# Antibody variants against a domain of RimO

The target was the MTTase N-terminal domain of ribosomal protein uS12 methylthiotransferase RimO from Shewanella sp.

Target sequence (residues carry no prefix): NRIGFVSLGCPKNLVDSERILTQLRIDGYEVTNSYDNADLVIVNTCGFIDAAVEESLDAVREALEENGKVIVTGCLGAKENQIREVHPDVLEITGPHSYEAVLKHVHKYVP

Starting Fv (heavy chain H:, light chain L:, each numbered sequentially): VH: QVQLQQSGPRLVRPSQTLSLTCAISGDSISNKNYSYSWIRQSPSRGLEWLGRTYWLSKPFNDYAVSVKSRITVNPDTSRNQFTLQLNSVTPEDTALYYCARIPRGRKNSPDGGRDYWGQGTLVTVSS VL: QSALTQPASVSGSPGQSITISCTGTSSDTRYQKKINWYQQHPDKAPKVLLYEVSKRASGVSSRFSGSKSGNTASLTISGLQAEDQADYHCSSKLNVRTYVFGGGTKLTVL

Predicted starting complex, target first:
Amino acid sequence: NRIGFVSLGCPKNLVDSERILTQLRIDGYEVTNSYDNADLVIVNTCGFIDAAVEESLDAVREALEENGKVIVTGCLGAKENQIREVHPDVLEITGPHSYEAVLKHVHKYVP
Amino acid sequence: QVQLQQSGPRLVRPSQTLSLTCAISGDSISNKNYSYSWIRQSPSRGLEWLGRTYWLSKPFNDYAVSVKSRITVNPDTSRNQFTLQLNSVTPEDTALYYCARIPRGRKNSPDGGRDYWGQGTLVTVSS
Amino acid sequence: QSALTQPASVSGSPGQSITISCTGTSSDTRYQKKINWYQQHPDKAPKVLLYEVSKRASGVSSRFSGSKSGNTASLTISGLQAEDQADYHCSSKLNVRTYVFGGGTKLTVL
Repeated sequence: NRIGFVSLGCPKNLVDSERILTQLRIDGYEVTNSYDNADLVIVNTCGFIDAAVEESLDAVREALEENGKVIVTGCLGAKENQIREVHPDVLEITGPHSYEAVLKHVHKYVP
Repeated sequence: QVQLQQSGPRLVRPSQTLSLTCAISGDSISNKNYSYSWIRQSPSRGLEWLGRTYWLSKPFNDYAVSVKSRITVNPDTSRNQFTLQLNSVTPEDTALYYCARIPRGRKNSPDGGRDYWGQGTLVTVSS
Repeated sequence: QSALTQPASVSGSPGQSITISCTGTSSDTRYQKKINWYQQHPDKAPKVLLYEVSKRASGVSSRFSGSKSGNTASLTISGLQAEDQADYHCSSKLNVRTYVFGGGTKLTVL
């Protein structure tokens, strides 16, 4: 029951990241830095500038390559079409401040 | 049993395009568990990764910065092979070229973490 | 130029242990363990020995082991045998698009 978590360097994401991580641990999940050692990977994205968008899309691509079961959240998640066009294999995409939706998706794919 | 068989010319003139082919037997090139790379080796630069192609829901390519402007790697699912095109070659592109199939995740690889390499093709770039 | 530095050559006698270093590995937590070691005999393609720093590919002898400290990875070969005489290469993934190899180390077994 391991969840991989990648948080890209957007200051606005820090609070959501800590809430997600805290609740995952309360729910009994182990959080890991290793993508291929995880049952699911969450990528908490940043869309503040073009470079952050590219970094976020690259992180999603790497998670798909290394694991294959990927949930996207964070600032870029509000632009689902931009993500889905590049990476159609992502399981779920949620926007910022949607930590409850992220947790529901985790429970759905890793009960 | 997976095997990679290389083909292509041994001599290419400067400014021309180097083209090599890697045919795969024993598995499909569209197998999402693997990526397919070109690597070259020369005495002066050792092993040098050039680029790869791999499949998620669609094909993706990655290329080394040093050759990014000149390289194309193309999968051909109908012939179960992938090709290297390197444009505008110079004598510094003289090398032994390898293709390789590399697991995208080695942890659960059915090959036990192994990769498979072609036999190598020595390409000389000279007038 | 290689981003990874290896000694050009090392030597040892049969039965000894030797270590080959590979310096300049990534500090990024996503890639710091994406380090492979390859063995290459003359006129042969490289063969992967270790991946993810220390994990042996199927069929590789337990005489080959790997470790990492800081930005330096190490391949150790214990109980040297004549057939270990070969070139050894390290590799690292630096980002989603970039792989690099070390310059290679020629191992001579005397």

All structures and outcomes here are model predictions, and experiments might show something different.

## CDR-H3 and its neighboring loops

Trial 1 combined H:Y54L, H:R114F and L:V96L. Given these edits, the model expected diminished binding. H:Tyr54 had hydrogen-bonded to the target's Arg61 and rested against Glu65, L:Val96 had lain against Asp58 and Glu62, and H:Arg114 had no consistent partner. The variant could not be placed reliably, so no single edit could be blamed. The start remained the working design.

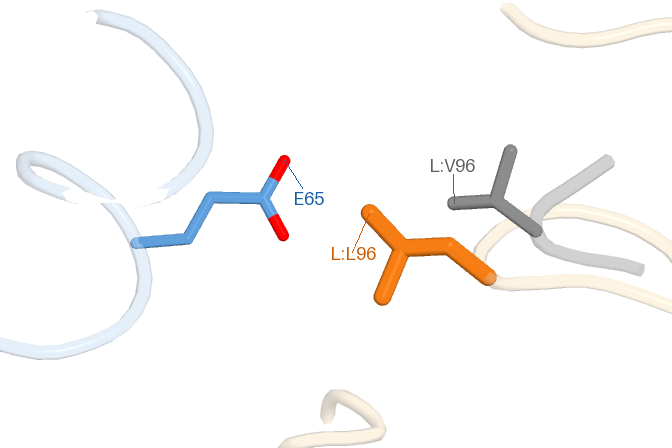
L:V96L near Glu65, with the old binder overlaid on the new pose (old side chain gray, new orange, target residues blue). These views use one predicted model apiece and draw its polar contacts as dashes; the discussion ignores those that don't recur across predictions.

In trial 2, H:R104L on its own was predicted to disfavor binding. H:Arg104 had leaned on Glu65 and hydrogen-bonded to the backbone of Leu64 and Glu65. A leucine side chain cannot donate such bonds, a plausible cost, although the new pose was too uncertain to confirm it.

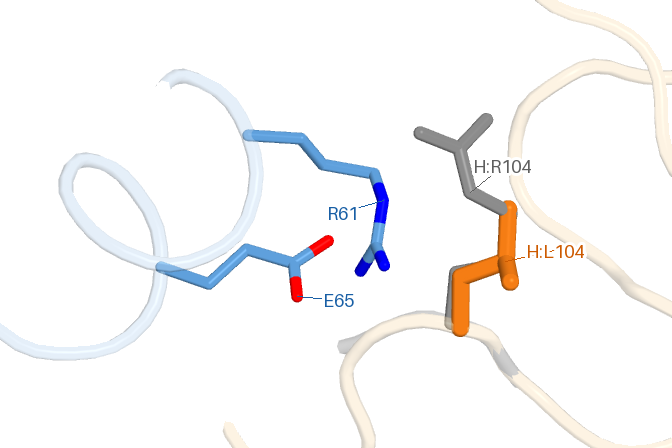
H:R104L in overlay, with Arg61 and Glu65.

Trial 3, with H:K107G, L:V96L and L:R97K, probably left the antibody a weaker predicted binder. H:Lys107 had only grazed Asp36 and Asn37, whereas L:Val96 and L:Arg97 had both engaged Asp58, the latter through a salt bridge. Lysine keeps the charge but has less reach, and leucine branches farther out than valine. Either might have disturbed the fit, but no dependable pose emerged.

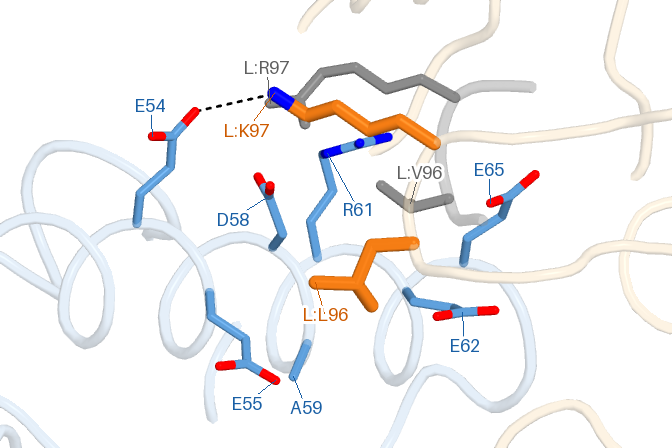
L:V96L and L:R97K among target residues including Asp58, Arg61 and Glu62.

Given L:K34N in trial 4, the model expected poorer binding. L:Lys34, in CDR-L1, had formed a salt bridge with Glu66. The variant's placement was uncertain, but a short, neutral asparagine presumably could not replace that charge pairing.

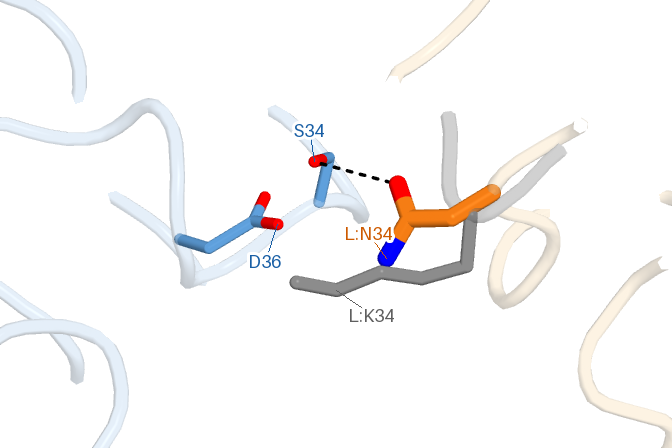
L:K34N in overlay, with the target's Ser34 and Asp36.

Taken alone, H:N108K in trial 5 appeared neutral for predicted binding. H:Asn108 had no regular contact, while the lysine hydrogen-bonded to the backbone of Glu66 and Asn67. Elsewhere, H:Lys58 and H:Phe60 reached Val86 and H:Arg104 gained a salt bridge to Glu65, but H:Tyr54 slipped off Glu65 and L:Lys93 lost Glu62. Gains and losses may have cancelled, and the edit was not kept.

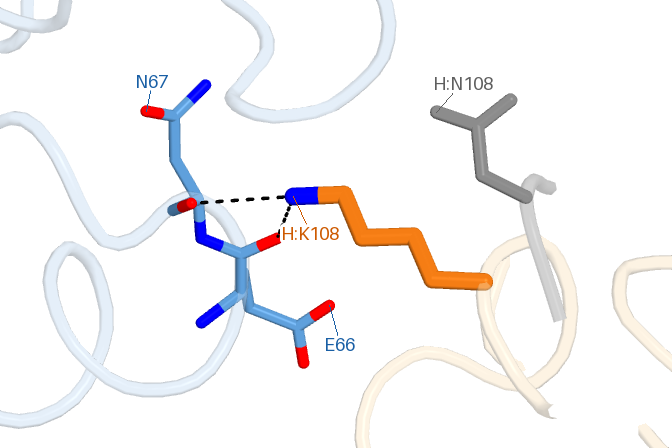
H:N108K beside Glu66 and Asn67.

## CDR-H2 and CDR-L3 around Arg61

Trial 6, with H:R52H, H:L56M and H:N61Y, left a weaker binder in the model. H:Arg52 had paired with Glu65 despite lying near the positive Arg61, H:Leu56 had rested on Leu64, and H:Asn61 had just brushed Arg61. A mostly neutral histidine would be unlikely to keep the salt bridge, though three edits and an unreliable pose left the cause open.

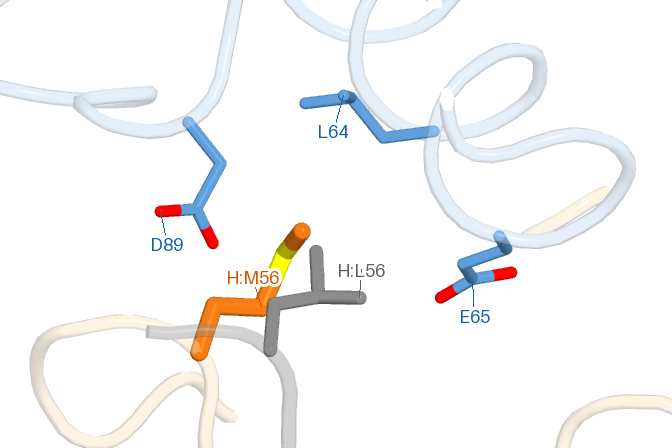
H:L56M with Leu64, Glu65 and Asp89.

With L:R97Y in trial 7, binding was expected to decline. Tyrosine removed a positive charge close to Arg61, but that same charge had paired with Asp58. The model settled on no clear pose, so it is only an inference that the attraction was worth more than the repulsion cost.

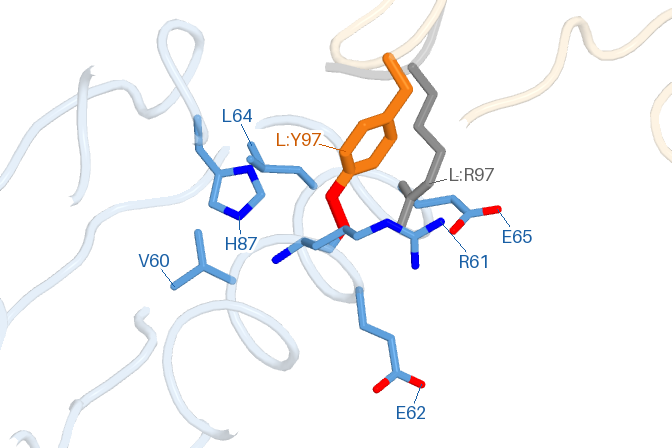
L:R97Y in overlay, with target residues including Arg61, Glu62 and Glu65.

Taken together, H:S57Y, H:F60N and L:E52W in trial 8 were predicted to disfavor binding. The backbone of H:Ser57 had hydrogen-bonded to Asp89, H:Phe60 had lain against Arg61 and His87, and L:Glu52 had sat near the similarly negative Asp36. Lost aromatic packing or added bulk may have outweighed any relief from repulsion, but the new contacts could not be trusted.

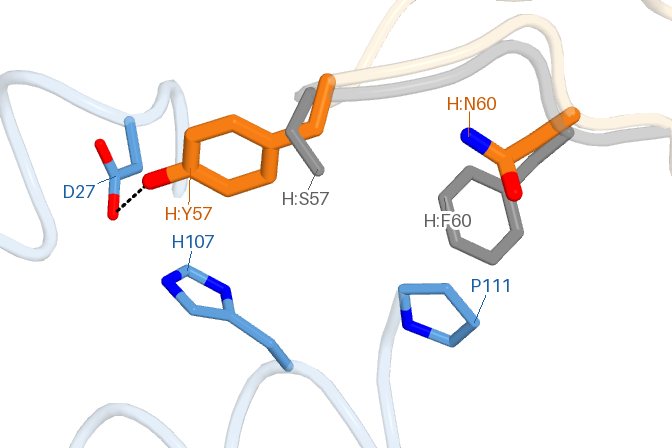
H:S57Y and H:F60N in overlay, with Asp27, His107 and Pro111.

Trial 9 brought H:L56V, H:K107R and L:K34Y, and left the antibody a poorer predicted binder. It shortened the side chain facing Leu64, altered a marginal contact near Asp36 and again removed the lysine paired with Glu66. No convincing pose resulted, but trial 4 made the loss of L:Lys34 a reasonable suspect.

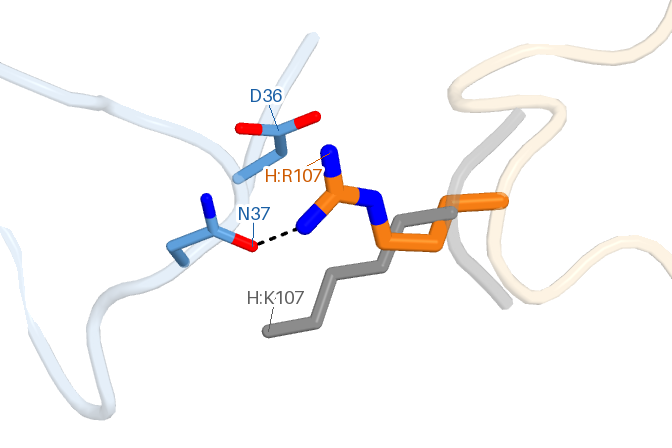
H:K107R near Asp36 and Asn37.

Given H:F60D in trial 10, the model expected reduced binding. Aspartate could in principle pair with Arg61, but it lacks the broad ring that had covered both Arg61 and His87. Although the complex was poorly defined, the result suggested that this position needed packing surface more than an opposite charge. The start was still the working design.

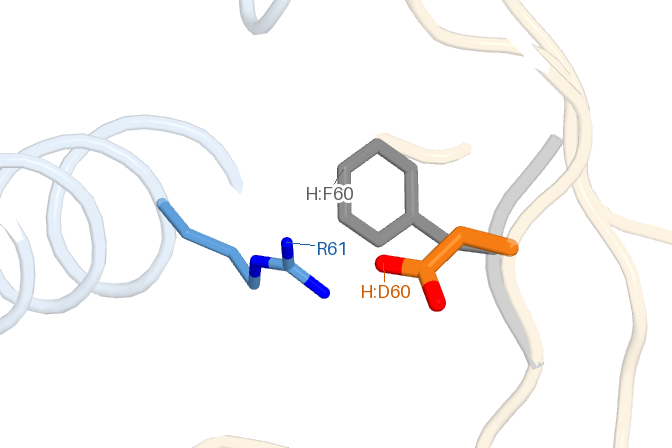
H:F60D in overlay, beside Arg61.

## Packing along the Asp58 to Glu66 helix

As a set, H:R104T, H:K107R and L:V96I in trial 11 appeared to favor binding in the model. H:Thr104 stayed against Glu65 without the arginine's backbone hydrogen bonds, and H:Arg107 found no consistent partner. L:Ile96 kept Asp58 and Glu62 and also reached Arg61. Nearby, H:Arg106 settled on Glu65, while L:Lys93 lost its salt bridge to that residue.

Isoleucine adds a carbon while keeping valine's branching near the backbone, which may suit this helix face, but none of the edits was tested alone. All three entered the working design.

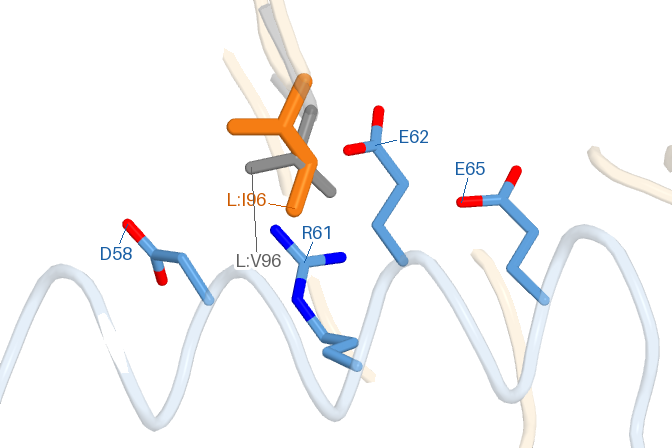
L:V96I with Asp58, Arg61, Glu62 and Glu65.

In trial 12, H:F60Q left a weaker predicted binder and was not kept. Glutamine still lay against Arg61 but lost His87. New contacts from H:Tyr54 to Glu65, H:Leu56 to Arg61 and H:Arg106 to Glu66 did not compensate. As with aspartate, a polar side chain seemed a poor substitute for the ring.

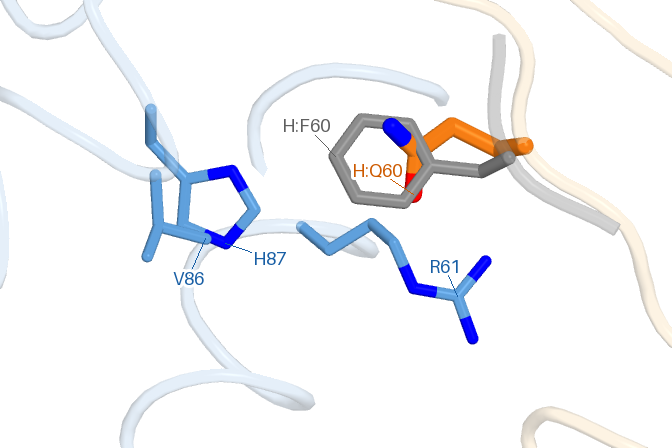
H:F60Q with Arg61, Val86 and His87.

Given H:Y54L in trial 13, the model expected improved binding. In the working design the tyrosine had merely rested against Glu65, and leucine did the same. Around it, H:Ser57 gained a hydrogen bond to Asp89, H:Lys58 met Val86, and H:Gly105 bonded backbone to backbone with Glu65. Meanwhile H:Leu56 lost its packing against Leu64, as did H:Arg106 against Glu65.

The smaller residue may have let both heavy-chain loops reseat, and it was carried forward. The same edit had been part of the unfavorable trial 1, so the accompanying edits or the background apparently mattered.

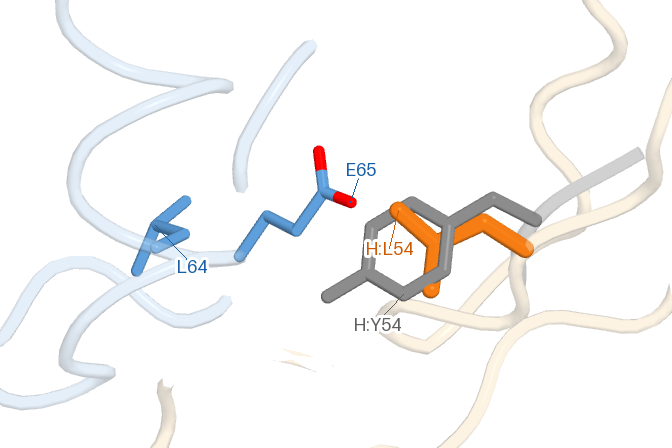
H:Y54L beside Leu64 and Glu65.

Together, H:R52Q, H:R106T and H:R107L in trial 14 were predicted to disfavor binding strongly. H:Gln52 lost the salt bridge to Glu65 and only skimmed Arg61. H:Arg106 had held the backbone of Leu64 and Glu66 and touched Asn67, whereas threonine hydrogen-bonded to Glu65 and Glu66. H:Arg107, by now paired with Asp39, gave way to a leucine contacting Glu65 and Glu66. H:Lys32 also lost its salt bridge to Asp89.

Removing three positive charges opposite an acidic surface probably cost more than the new contacts returned, though each edit's share was unknown. The set was dropped.

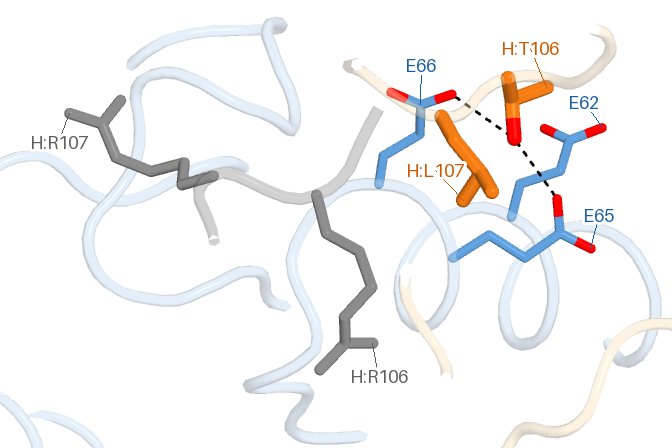
H:R106T and H:R107L in overlay, with Glu62, Glu65 and Glu66.

## The rim of the interface

In trial 15, L:T29V left the antibody a slightly stronger predicted binder. Neither residue at this CDR-L1 position made regular contact with the target. Elsewhere, L:Tyr31 lost its packing on Glu62, L:Lys93 its salt bridge to Glu62, and L:Ile96 its contact with Arg61. These changes did not explain the small gain. The edit joined the working design.

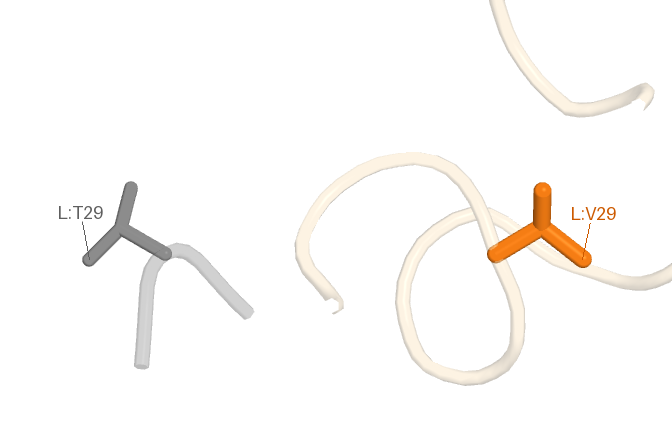
L:T29V in overlay, with no target residue close enough to draw.

Given H:G113A in trial 16, the model expected essentially unaltered binding. Neither glycine nor alanine engaged the target from this part of CDR-H3, so the added methyl seemed tolerated. New contacts elsewhere, including a salt bridge from L:Lys33 to Asp36, brought no clear benefit, and glycine stayed.

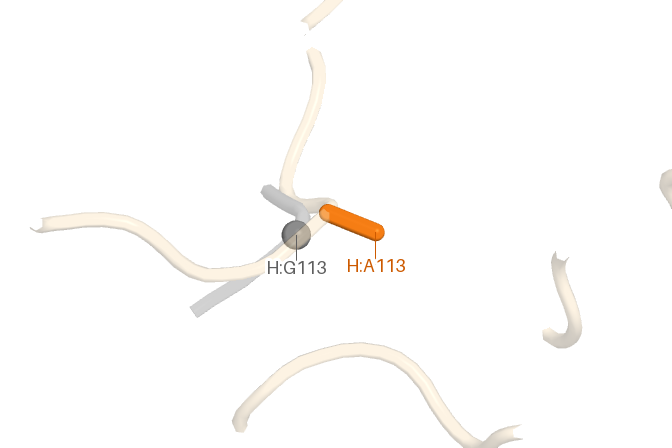
H:G113A, with no target residue near enough to show.

On its own, H:S57K in trial 17 appeared binding-neutral in the model. Serine had touched Pro88 and hydrogen-bonded to Asp89. Lysine kept Pro88 and formed a salt bridge to Asp89, which H:Arg106 now also paired with. The cost of ordering and desolvating a long side chain may have offset the attraction, and serine was retained.

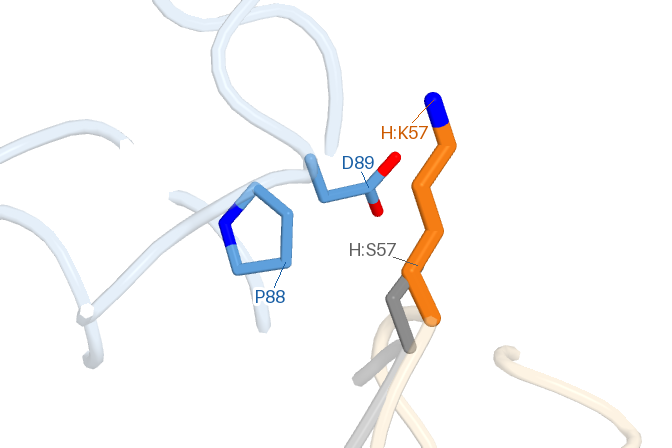
H:S57K beside Pro88 and Asp89.

## The interface as a whole

The best design came from trial 15 and carried H:Y54L, H:R104T, H:K107R, L:T29V and L:V96I. It was predicted to bind far better than the start, with moderate confidence in the modelled interface.

Its sequence: VH: QVQLQQSGPRLVRPSQTLSLTCAISGDSISNKNYSYSWIRQSPSRGLEWLGRTLWLSKPFNDYAVSVKSRITVNPDTSRNQFTLQLNSVTPEDTALYYCARIPTGRRNSPDGGRDYWGQGTLVTVSS VL: QSALTQPASVSGSPGQSITISCTGTSSDVRYQKKINWYQQHPDKAPKVLLYEVSKRASGVSSRFSGSKSGNTASLTISGLQAEDQADYHCSSKLNIRTYVFGGGTKLTVL

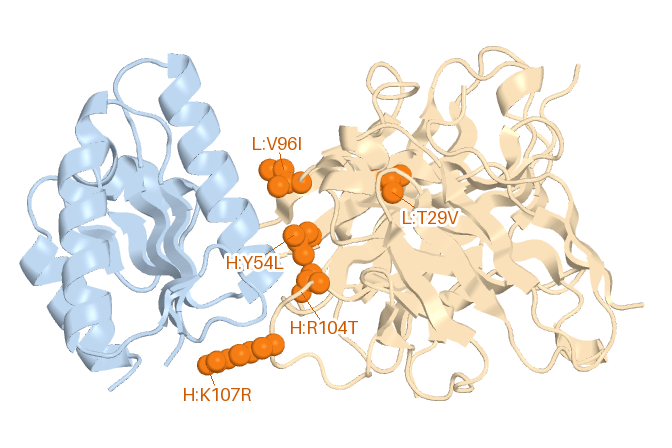
The final complex, with the target pale blue, the binder pale orange and side chains that differ from the start as orange spheres.

The predictions favored positive side chains facing the target's acidic residues: L:Arg97 at Asp58, H:Arg52 at Glu65, L:Lys34 at Glu66, L:Lys93 at both glutamates and H:Lys32 at Asp89. Single edits supported L:Lys34 and L:Arg97 most directly. The target's Arg61 took an acidic partner, H:Asp62.

For packing, they favored aromatic H:Phe60 across Arg61, Val86 and His87, and leucine over tyrosine at H:54, against Glu65. Branched H:Thr104, which could hydrogen-bond to the Glu65 backbone, and L:Ile96, against Asp58 and Glu62, were supported only as part of a set. H:Gly105 and H:Arg106 added hydrogen bonds at the helix end, while H:Ser57 and H:Lys58 covered the stretch from Glu85 to Asp89.

The predictions argued against neutralizing the basic salt-bridge partners, putting polar residues in place of H:Phe60, or using leucine at H:104. Extra lysines at H:57 or H:108 made new contacts without improving expected binding.